Mutating a minibinder against a head completion/stabilization protein

The target is a head completion/stabilization protein from Enterobacteriaceae.

Target sequence: MNHPSMPFSGRGIEYQNVPVKNGISFWPDLNLAEFQKQRALPPNMDNSVMVIALLASVKEINDALGDVVRTHSAKGYATAKDVPGASAGDENELTAQYKKAVYARAKADLMGEFQTIGRRDTIPGQEGSDTRESLLAEASLVLRNMQGYGRVGIYKI

Starting binder, 65 residues: SRELLERILEEFGGSEPYVEERMQELGFSPEEIDGLDENMSDRELARFLIRFAMELSRRRRERGQ

Computed backbone of the complex, before any changes:
Amino acid sequence: MNHPSMPFSGRGIEYQNVPVKNGISFWPDLNLAEFQKQRALPPNMDNSVMVIALLASVKEINDALGDVVRTHSAKGYATAKDVPGASAGDENELTAQYKKAVYARAKADLMGEFQTIGRRDTIPGQEGSDTRESLLAEASLVLRNMQGYGRVGIYKI
Amino acid sequence: SRELLERILEEFGGSEPYVEERMQELGFSPEEIDGLDENMSDRELARFLIRFAMELSRRRRERGQ
């Protein structure tokens, strides 16, 4: 298999800002370019592959966070962005944690299926430190934090 | 898993017949196609459809030269 040599020899890699609708108004929509940048995914990966992985991840994460949504909605917050916390740009603590969990979980699925199908064709040595296991652990930890477990409190500092 | 399948179909142009036709072209059996939303958990469905999309992507690259 010929490796695409051009995408990594240039200056900036042009990712497409393709929105992925969440389906639950409390949580933010996702974005393919954001996913690719945060998780260092190849720019030549077909959008359909990433969209499926993101939709599956969103479904799984949203199912796990049903009580979190109920709790915040009962306090009067219509969206995760409305929930008080530290913020930077368009993200706050809750939206950033949410996206971190979704993107980690989605990449874990991609790595798992890529390993079973594409093991004969090694992706160029641009792999980061991510493994499927580390991504699953990262997503699980973030989910527990969002659910209130491991929250930094008076007796846990 | 029917909820997840419907969401994915919507992103691919909105019809199950379209996806089923592509699956038939790739050699999936009628039993595999019929079992997508009845016999699969969301995780199993995600794995199957990611693998399917990867195969379609590979074939497009081979044809598109």

Every structure here is computed and every binding outcome is a prediction drawn from a modeled interface, not a measurement.

1. Relative to the starting binder, our first baseline, would Glu11→Gln be expected to raise or lower binding to the target? Neither; it would likely leave binding about unchanged. Glu11, in the binder's first helix, rests against the target's Val51 and Leu55. Glutamine has the same reach and keeps that packing, and its amide, which can donate a hydrogen bond, finds the backbone of the target's Pro19. The new bond brings no clear benefit, so the baseline keeps Glu11.

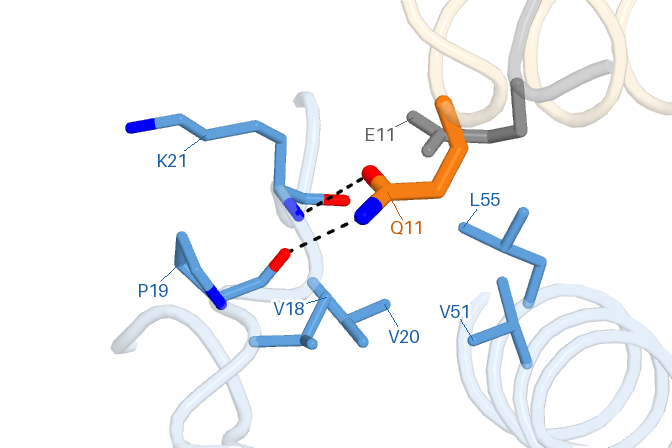
Glu11→Gln beside the target's Pro19, Val51 and Leu55, with the old side chain in gray, the new one in orange and target residues in blue. Throughout, dashed lines are the polar contacts of just the one model drawn; the discussion ignores those that don't recur across predictions.

2. Would Glu21→Arg be a gain or a loss for binding? Neither one, by the prediction. This position in the binder's second helix makes no lasting contact with the target as either residue. That probably explains why even a reversal of charge passes unnoticed, and the mutation is not kept.

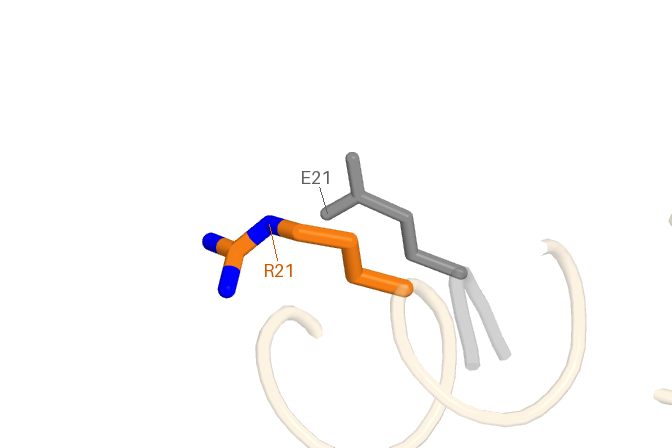
Glu21→Arg on the binder, with no target residue near enough to be drawn.

3. How does Phe12→Leu change predicted affinity for the target? It probably raises it. Phe12, in the first helix, lies against the target's Ser48 and Ile52. Leucine holds on to these and also reaches Val51, while the binder's Leu4 picks up the target's Lys59. A smaller, branched hydrophobic side chain may settle against this target helix more easily than a flat ring. This mutant becomes the baseline.

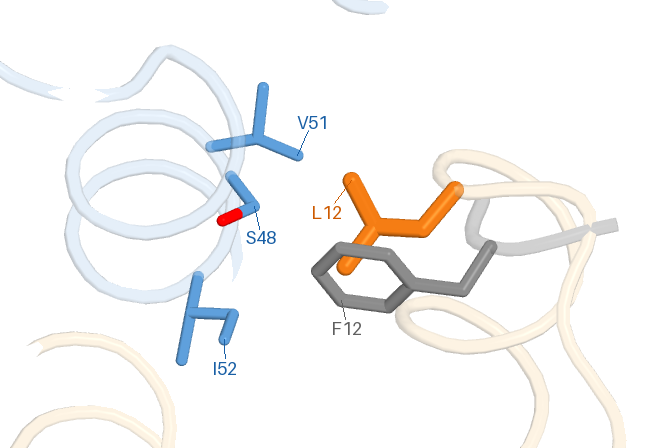
Phe12→Leu with the target's Ser48, Val51 and Ile52.

4. Do Arg7→Tyr, Arg43→Tyr and Arg60→His together give the target a stronger partner than the baseline? No, a weaker one is predicted. In the first helix, Arg7 hydrogen-bonds to the backbone of the target's Lys21 and Asn22; tyrosine keeps only the Lys21 bond but leans on Leu55 and Val58. In the fourth helix, Arg43 forms salt bridges with the target's Glu60 and Asp109, despite the like charges of Arg105 and Arg132 nearby. Tyrosine trades those bridges for a hydrogen bond to Arg132. Histidine at binder position 60 gives up a salt bridge to the target's Asp46.

The whole binder also shifts, bringing its Glu11 against the target's Lys21 and taking its Leu4 off Leu55. Lost charge pairing is a plausible cause of the decline, but no single mutation can be blamed, and none is carried forward.

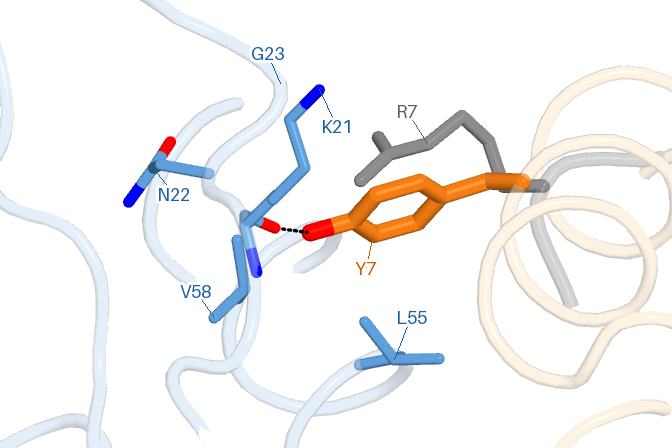
Arg7→Tyr with the target's Lys21, Asn22, Gly23, Leu55 and Val58.

5. Does Ala46→Met reduce the binder's affinity for the target? Yes, predicted affinity falls sharply. Ala46, in the fourth helix, only grazes the target's Ile52 and Ala56. With methionine there, the model cannot place the binder reliably, so there are no new contacts to interpret. The longer side chain may be hard to accommodate as this particular baseline sits on the target. Ala46 stays.

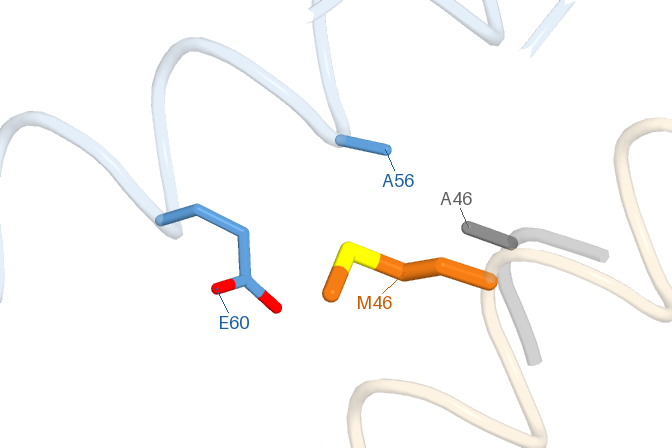
Ala46→Met near the target's Ala56 and Glu60.

6. Does Pro30→Ala impair binding to the target? No, binding is predicted to stay intact. Neither residue engages the target from this spot in the binder's third helix. The binder's Arg7 does gain a contact with the target's Leu55, but with no evident effect, and the baseline is unchanged.

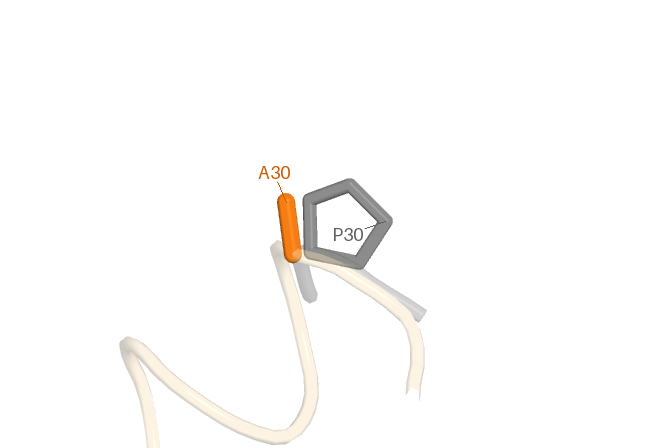
Pro30→Ala on the binder, with no target residue within drawing range.

7. Relative to the baseline, would Ala46→Glu be expected to raise or lower binding? Lower it, most likely, and by a lot. Alanine's light touch on the target's Ile52 and Ala56 again gives way to a complex with no dependable arrangement. Glutamate adds bulk and puts a charge beside nonpolar residues, where shedding its water would be costly. Either could be the trouble, and the mutant is set aside.

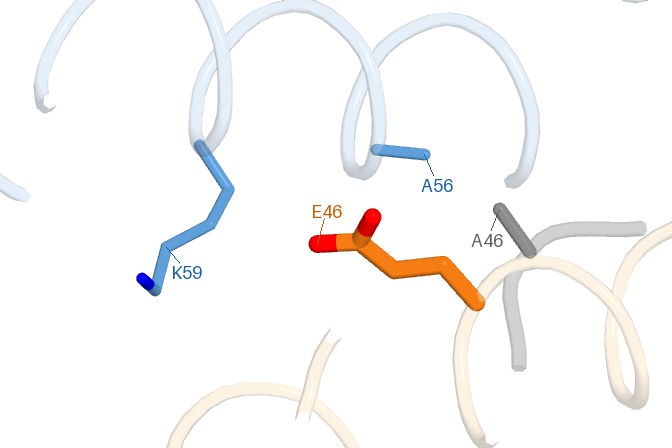
Ala46→Glu near the target's Ala56 and Lys59.

8. Would Glu11→Gln, Ala46→Met and Ser57→Arg together be a gain or a loss for binding? A predicted gain. Gln11 retains the packing on the target's Val51 and Leu55, adds Val20, and hydrogen-bonds to the backbone of Pro19 and Lys21. Met46 now lies across the target's Ala53, Ala56 and Asp109, where alanine had little to touch. Farther along the fourth helix, Ser57 hydrogen-bonds to the target's Asp46; the longer arginine still rests on Asp46 but bonds to the backbone of Asn44 instead. In exchange, the binder's Leu4, Leu12 and Ala53 lose touch with the target's Lys59, Ile52 and Val49, respectively.

Alone, Gln11 makes no predicted difference to the starting binder and Met46 is very damaging, while Arg57 is untested by itself. The combination may seat the binder in a way that leaves room for methionine, but the credit cannot be divided. All three mutations enter the baseline.

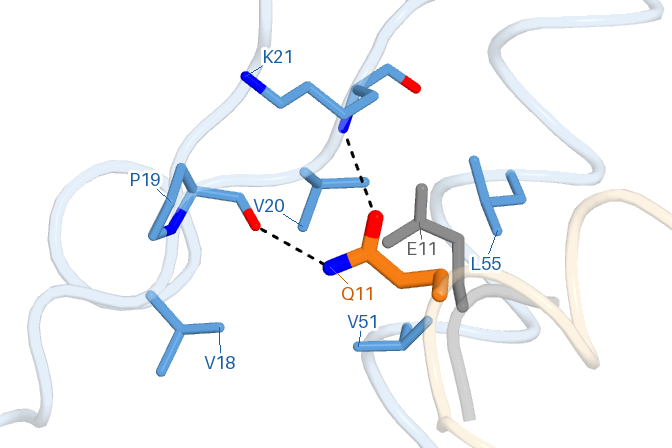
Glu11→Gln with the target's Val18 through Lys21, Val51 and Leu55.

9. How does Glu3→Asn change affinity for the target? The prediction is that it probably leaves it unchanged. Glu3, near the start of the first helix, lies against the target's Lys59, and the shorter, neutral asparagine lets that contact go. It seems to be a peripheral contact worth little. The baseline keeps Glu3.

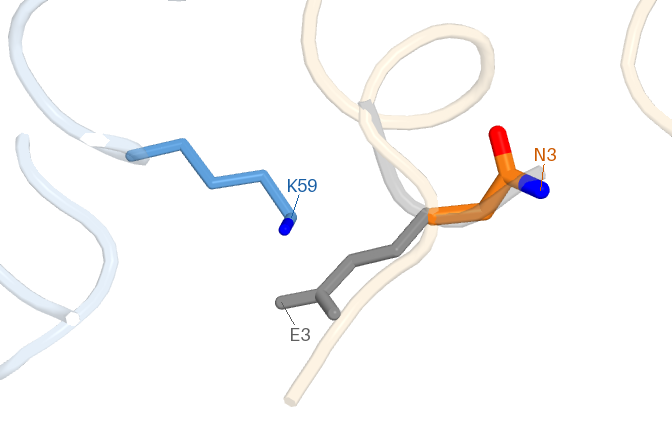
Glu3→Asn with the target's Lys59.

10. Do Arg7→Lys, Leu49→Lys and Met54→Gln together give the target a stronger partner? No, the model expects a far weaker one. In the baseline, Arg7 bonds to the backbone of the target's Lys21 and Asn22, Leu49 presses on the target's Ile52, and Met54 covers its Phe114 and Ile117. The mutant has no trustworthy bound position. Putting a charge and a polar amide against hydrophobic patches is a likely cause, although the effects of the three mutations cannot be separated. All are dropped.

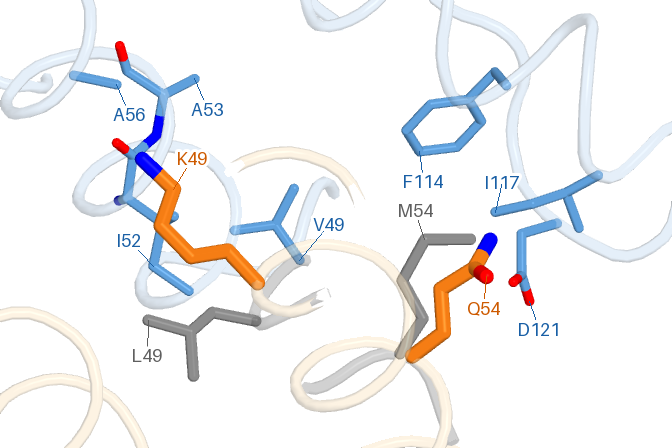
Met54→Gln and Leu49→Lys, overlaid on the baseline's pose, with target residues including Val49, Ile52, Phe114 and Ile117.

11. Does Met23→Ala reduce the binder's affinity? No, predicted affinity rises greatly. Neither methionine nor alanine at this second-helix position holds a contact with the target, so the effect appears to be indirect. The binder's Leu9 now meets Phe8, in a loop near the target's N-terminus, and the binder's Leu12 forms a backbone-to-backbone hydrogen bond with that same residue. Leu12 also regains the target's Ile52, while Gln11 loses Val20. Trimming the methionine may open room among the binder's helices for the Phe8 ring. This mutant is the new baseline.

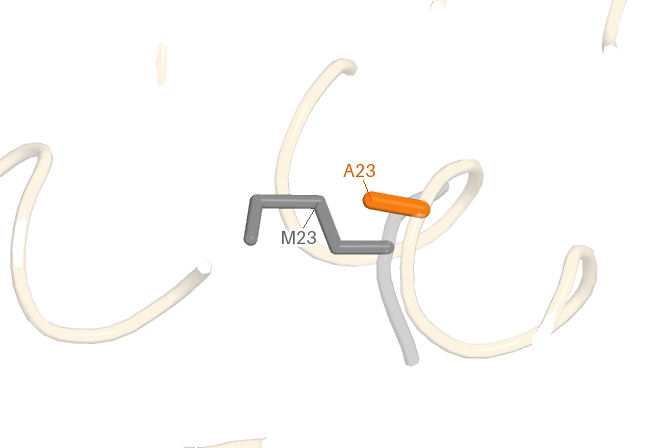
Met23→Ala on the binder, with no target residue close enough to appear.

12. Does Phe52→Gln impair binding? Yes, binding is predicted to be severely impaired. The binder's Phe52, in the fourth helix, packs against the target's Phe8, and glutamine finds no steady partner. Leu9's contact and Leu12's backbone bond with Phe8 vanish too. Elsewhere, the binder's Glu3 leaves the target's Lys59 and Gln11 recovers Val20. The aromatic ring probably forms one wall of a hydrophobic pocket for Phe8, a job a polar amide does poorly. Phe52 stays.

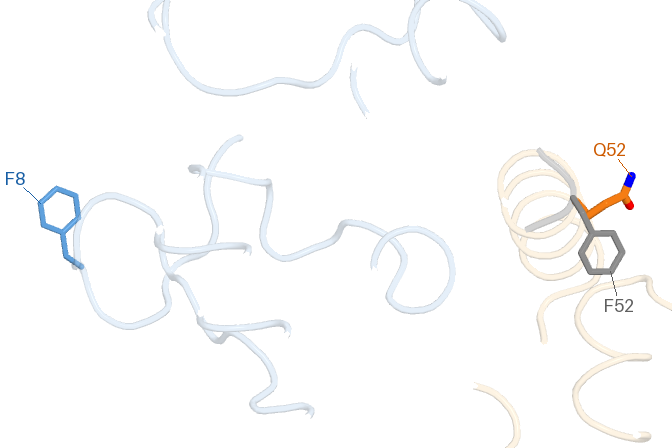
Phe52→Gln with the target's Phe8.

13. Relative to the baseline, would Gln11→Met be expected to raise or lower binding? Lower it, most likely, and substantially. Gln11 bonds to the backbone of the target's Pro19 and packs on Val51 and Leu55. Methionine gives up all of this and touches only Val20, and the binder's Glu3 comes off the target's Lys59. Since glutamate does as well as glutamine in the first mutant without the Pro19 bond, that bond may not be the whole explanation. What those two share is a polar tip and a stem lying on Val51 and Leu55. Gln11 is retained.

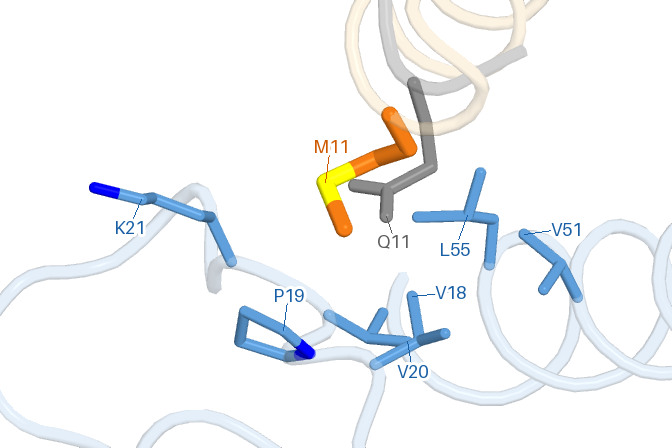
Gln11→Met with the target's Val18 through Lys21, Val51 and Leu55.

14. Would Met40→Phe, Arg58→Lys and Arg60→Glu together be a gain or a loss? Neither one, as modeled. Binder positions 40, in a loop, and 58, in the fourth helix, stay clear of the target before and after. Arg60 in this baseline hydrogen-bonds to the backbone of the target's Pro7 and Phe8, and glutamate makes no lasting contact. Those bonds appear dispensable, unless the other mutations offset their loss. The baseline stands.

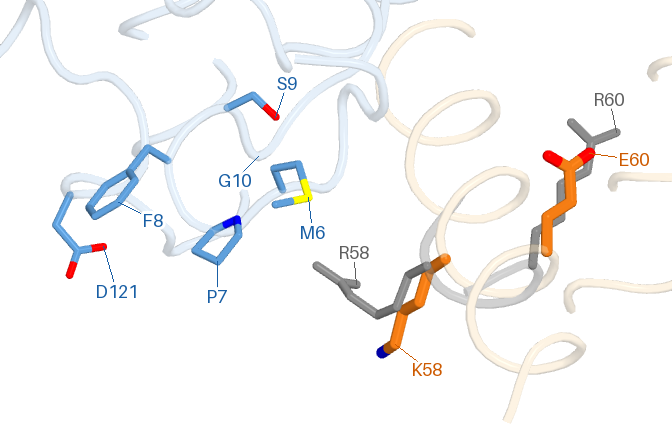
Arg60→Glu and Arg58→Lys with the target's Met6 through Gly10 and Asp121.

15. How does Arg60→His by itself change predicted affinity? It probably leaves it unchanged. The shorter histidine loses arginine's bonds to the backbone of the target's Pro7 and Phe8, and the binder's Leu12 loses its backbone bond to Phe8 as well. Set beside Phe52→Gln, this suggests that enclosing the Phe8 ring matters more than hydrogen-bonding to its loop. The mutation is not adopted.

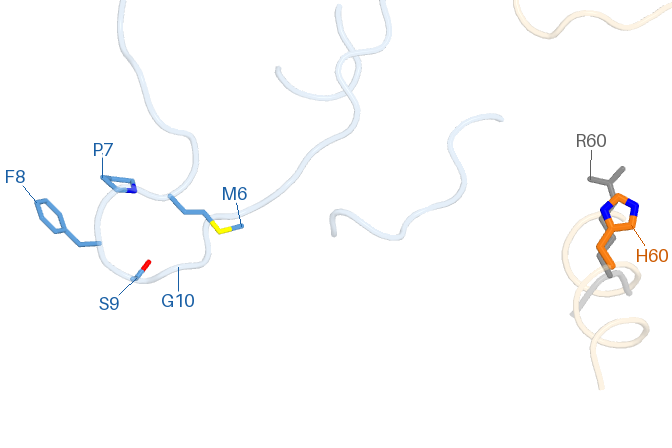
Arg60→His with the target's Met6 through Gly10.

16. Does Leu49→Met give the target a stronger partner than the baseline? No, an equivalent one is predicted. Methionine packs on the target's Ile52 just as leucine does, and the binder's Arg7 regains hydrogen bonds to the backbone of the target's Lys21 and Asn22 without a clear benefit. Either hydrophobic side chain seems able to cover this spot, and Leu49 remains.

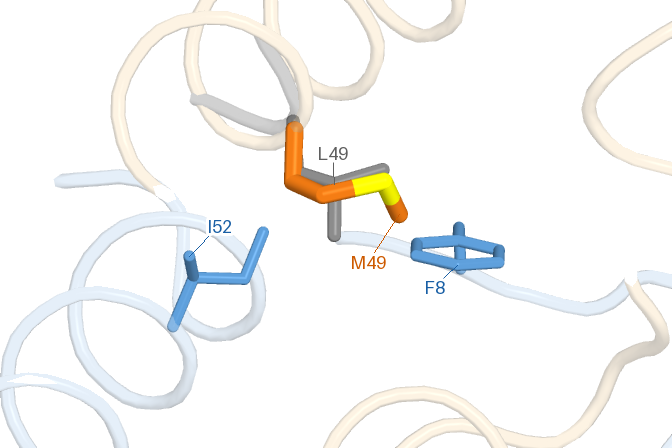
Leu49→Met with the target's Phe8 and Ile52.

The best design overall is mutant 11, which carries Glu11→Gln, Phe12→Leu, Met23→Ala, Ala46→Met and Ser57→Arg. Its interface is modeled with confidence, and it is predicted to bind far better than the starting binder.

Final binder: SRELLERILEQLGGSEPYVEERAQELGFSPEEIDGLDENMSDRELMRFLIRFAMELRRRRRERGQ

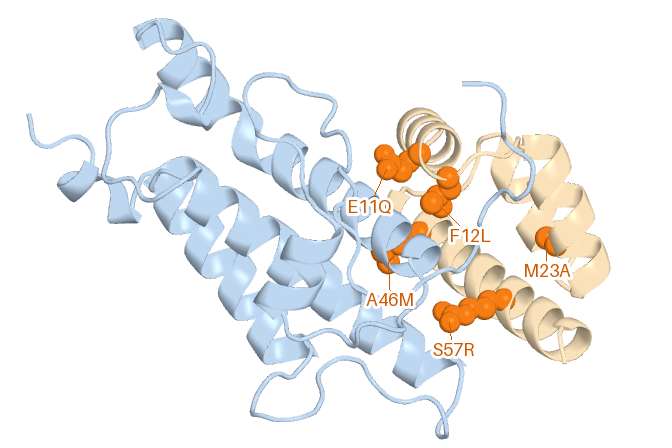
The whole final complex, with the target in pale blue, the binder in pale orange and the side chains that differ from the start as orange spheres.

What, then, does this target want from a binder? The predictions favor hydrophobic cover for its helical surface. Binder Leu4, Ile8, Leu12, Leu49 and Ile50 gather around the target's Ile52 and Leu55, and Met54 covers its Phe114 and Ile117. Leucine is preferred to phenylalanine at binder position 12, and either leucine or methionine serves at 49. The predictions also favor a nonpolar pocket for the target's Phe8, lined by binder Leu9, Leu12, Tyr18, Val19 and an aromatic Phe52, with a small residue at 23 that presumably makes room.

Around this core, binder position 11 does well with a polar side chain such as glutamine, and Met46 is favored only in the company of Gln11 and Arg57. Binder Asp42, Arg43 and Arg47 pair with the target's Lys59, Glu60 and Asp109, and Glu113, respectively, though none is tested alone. Binder positions 3, 21, 30, 40, 58 and 60 tolerate the mutations tried, at least on the baselines where they are neutral. The predictions argue against methionine at 11, glutamine at 52, glutamate or an unaccompanied methionine at 46, and, less certainly because they come in combined mutants, polar replacements at 49 and 54 or the loss of the positive charge at 43.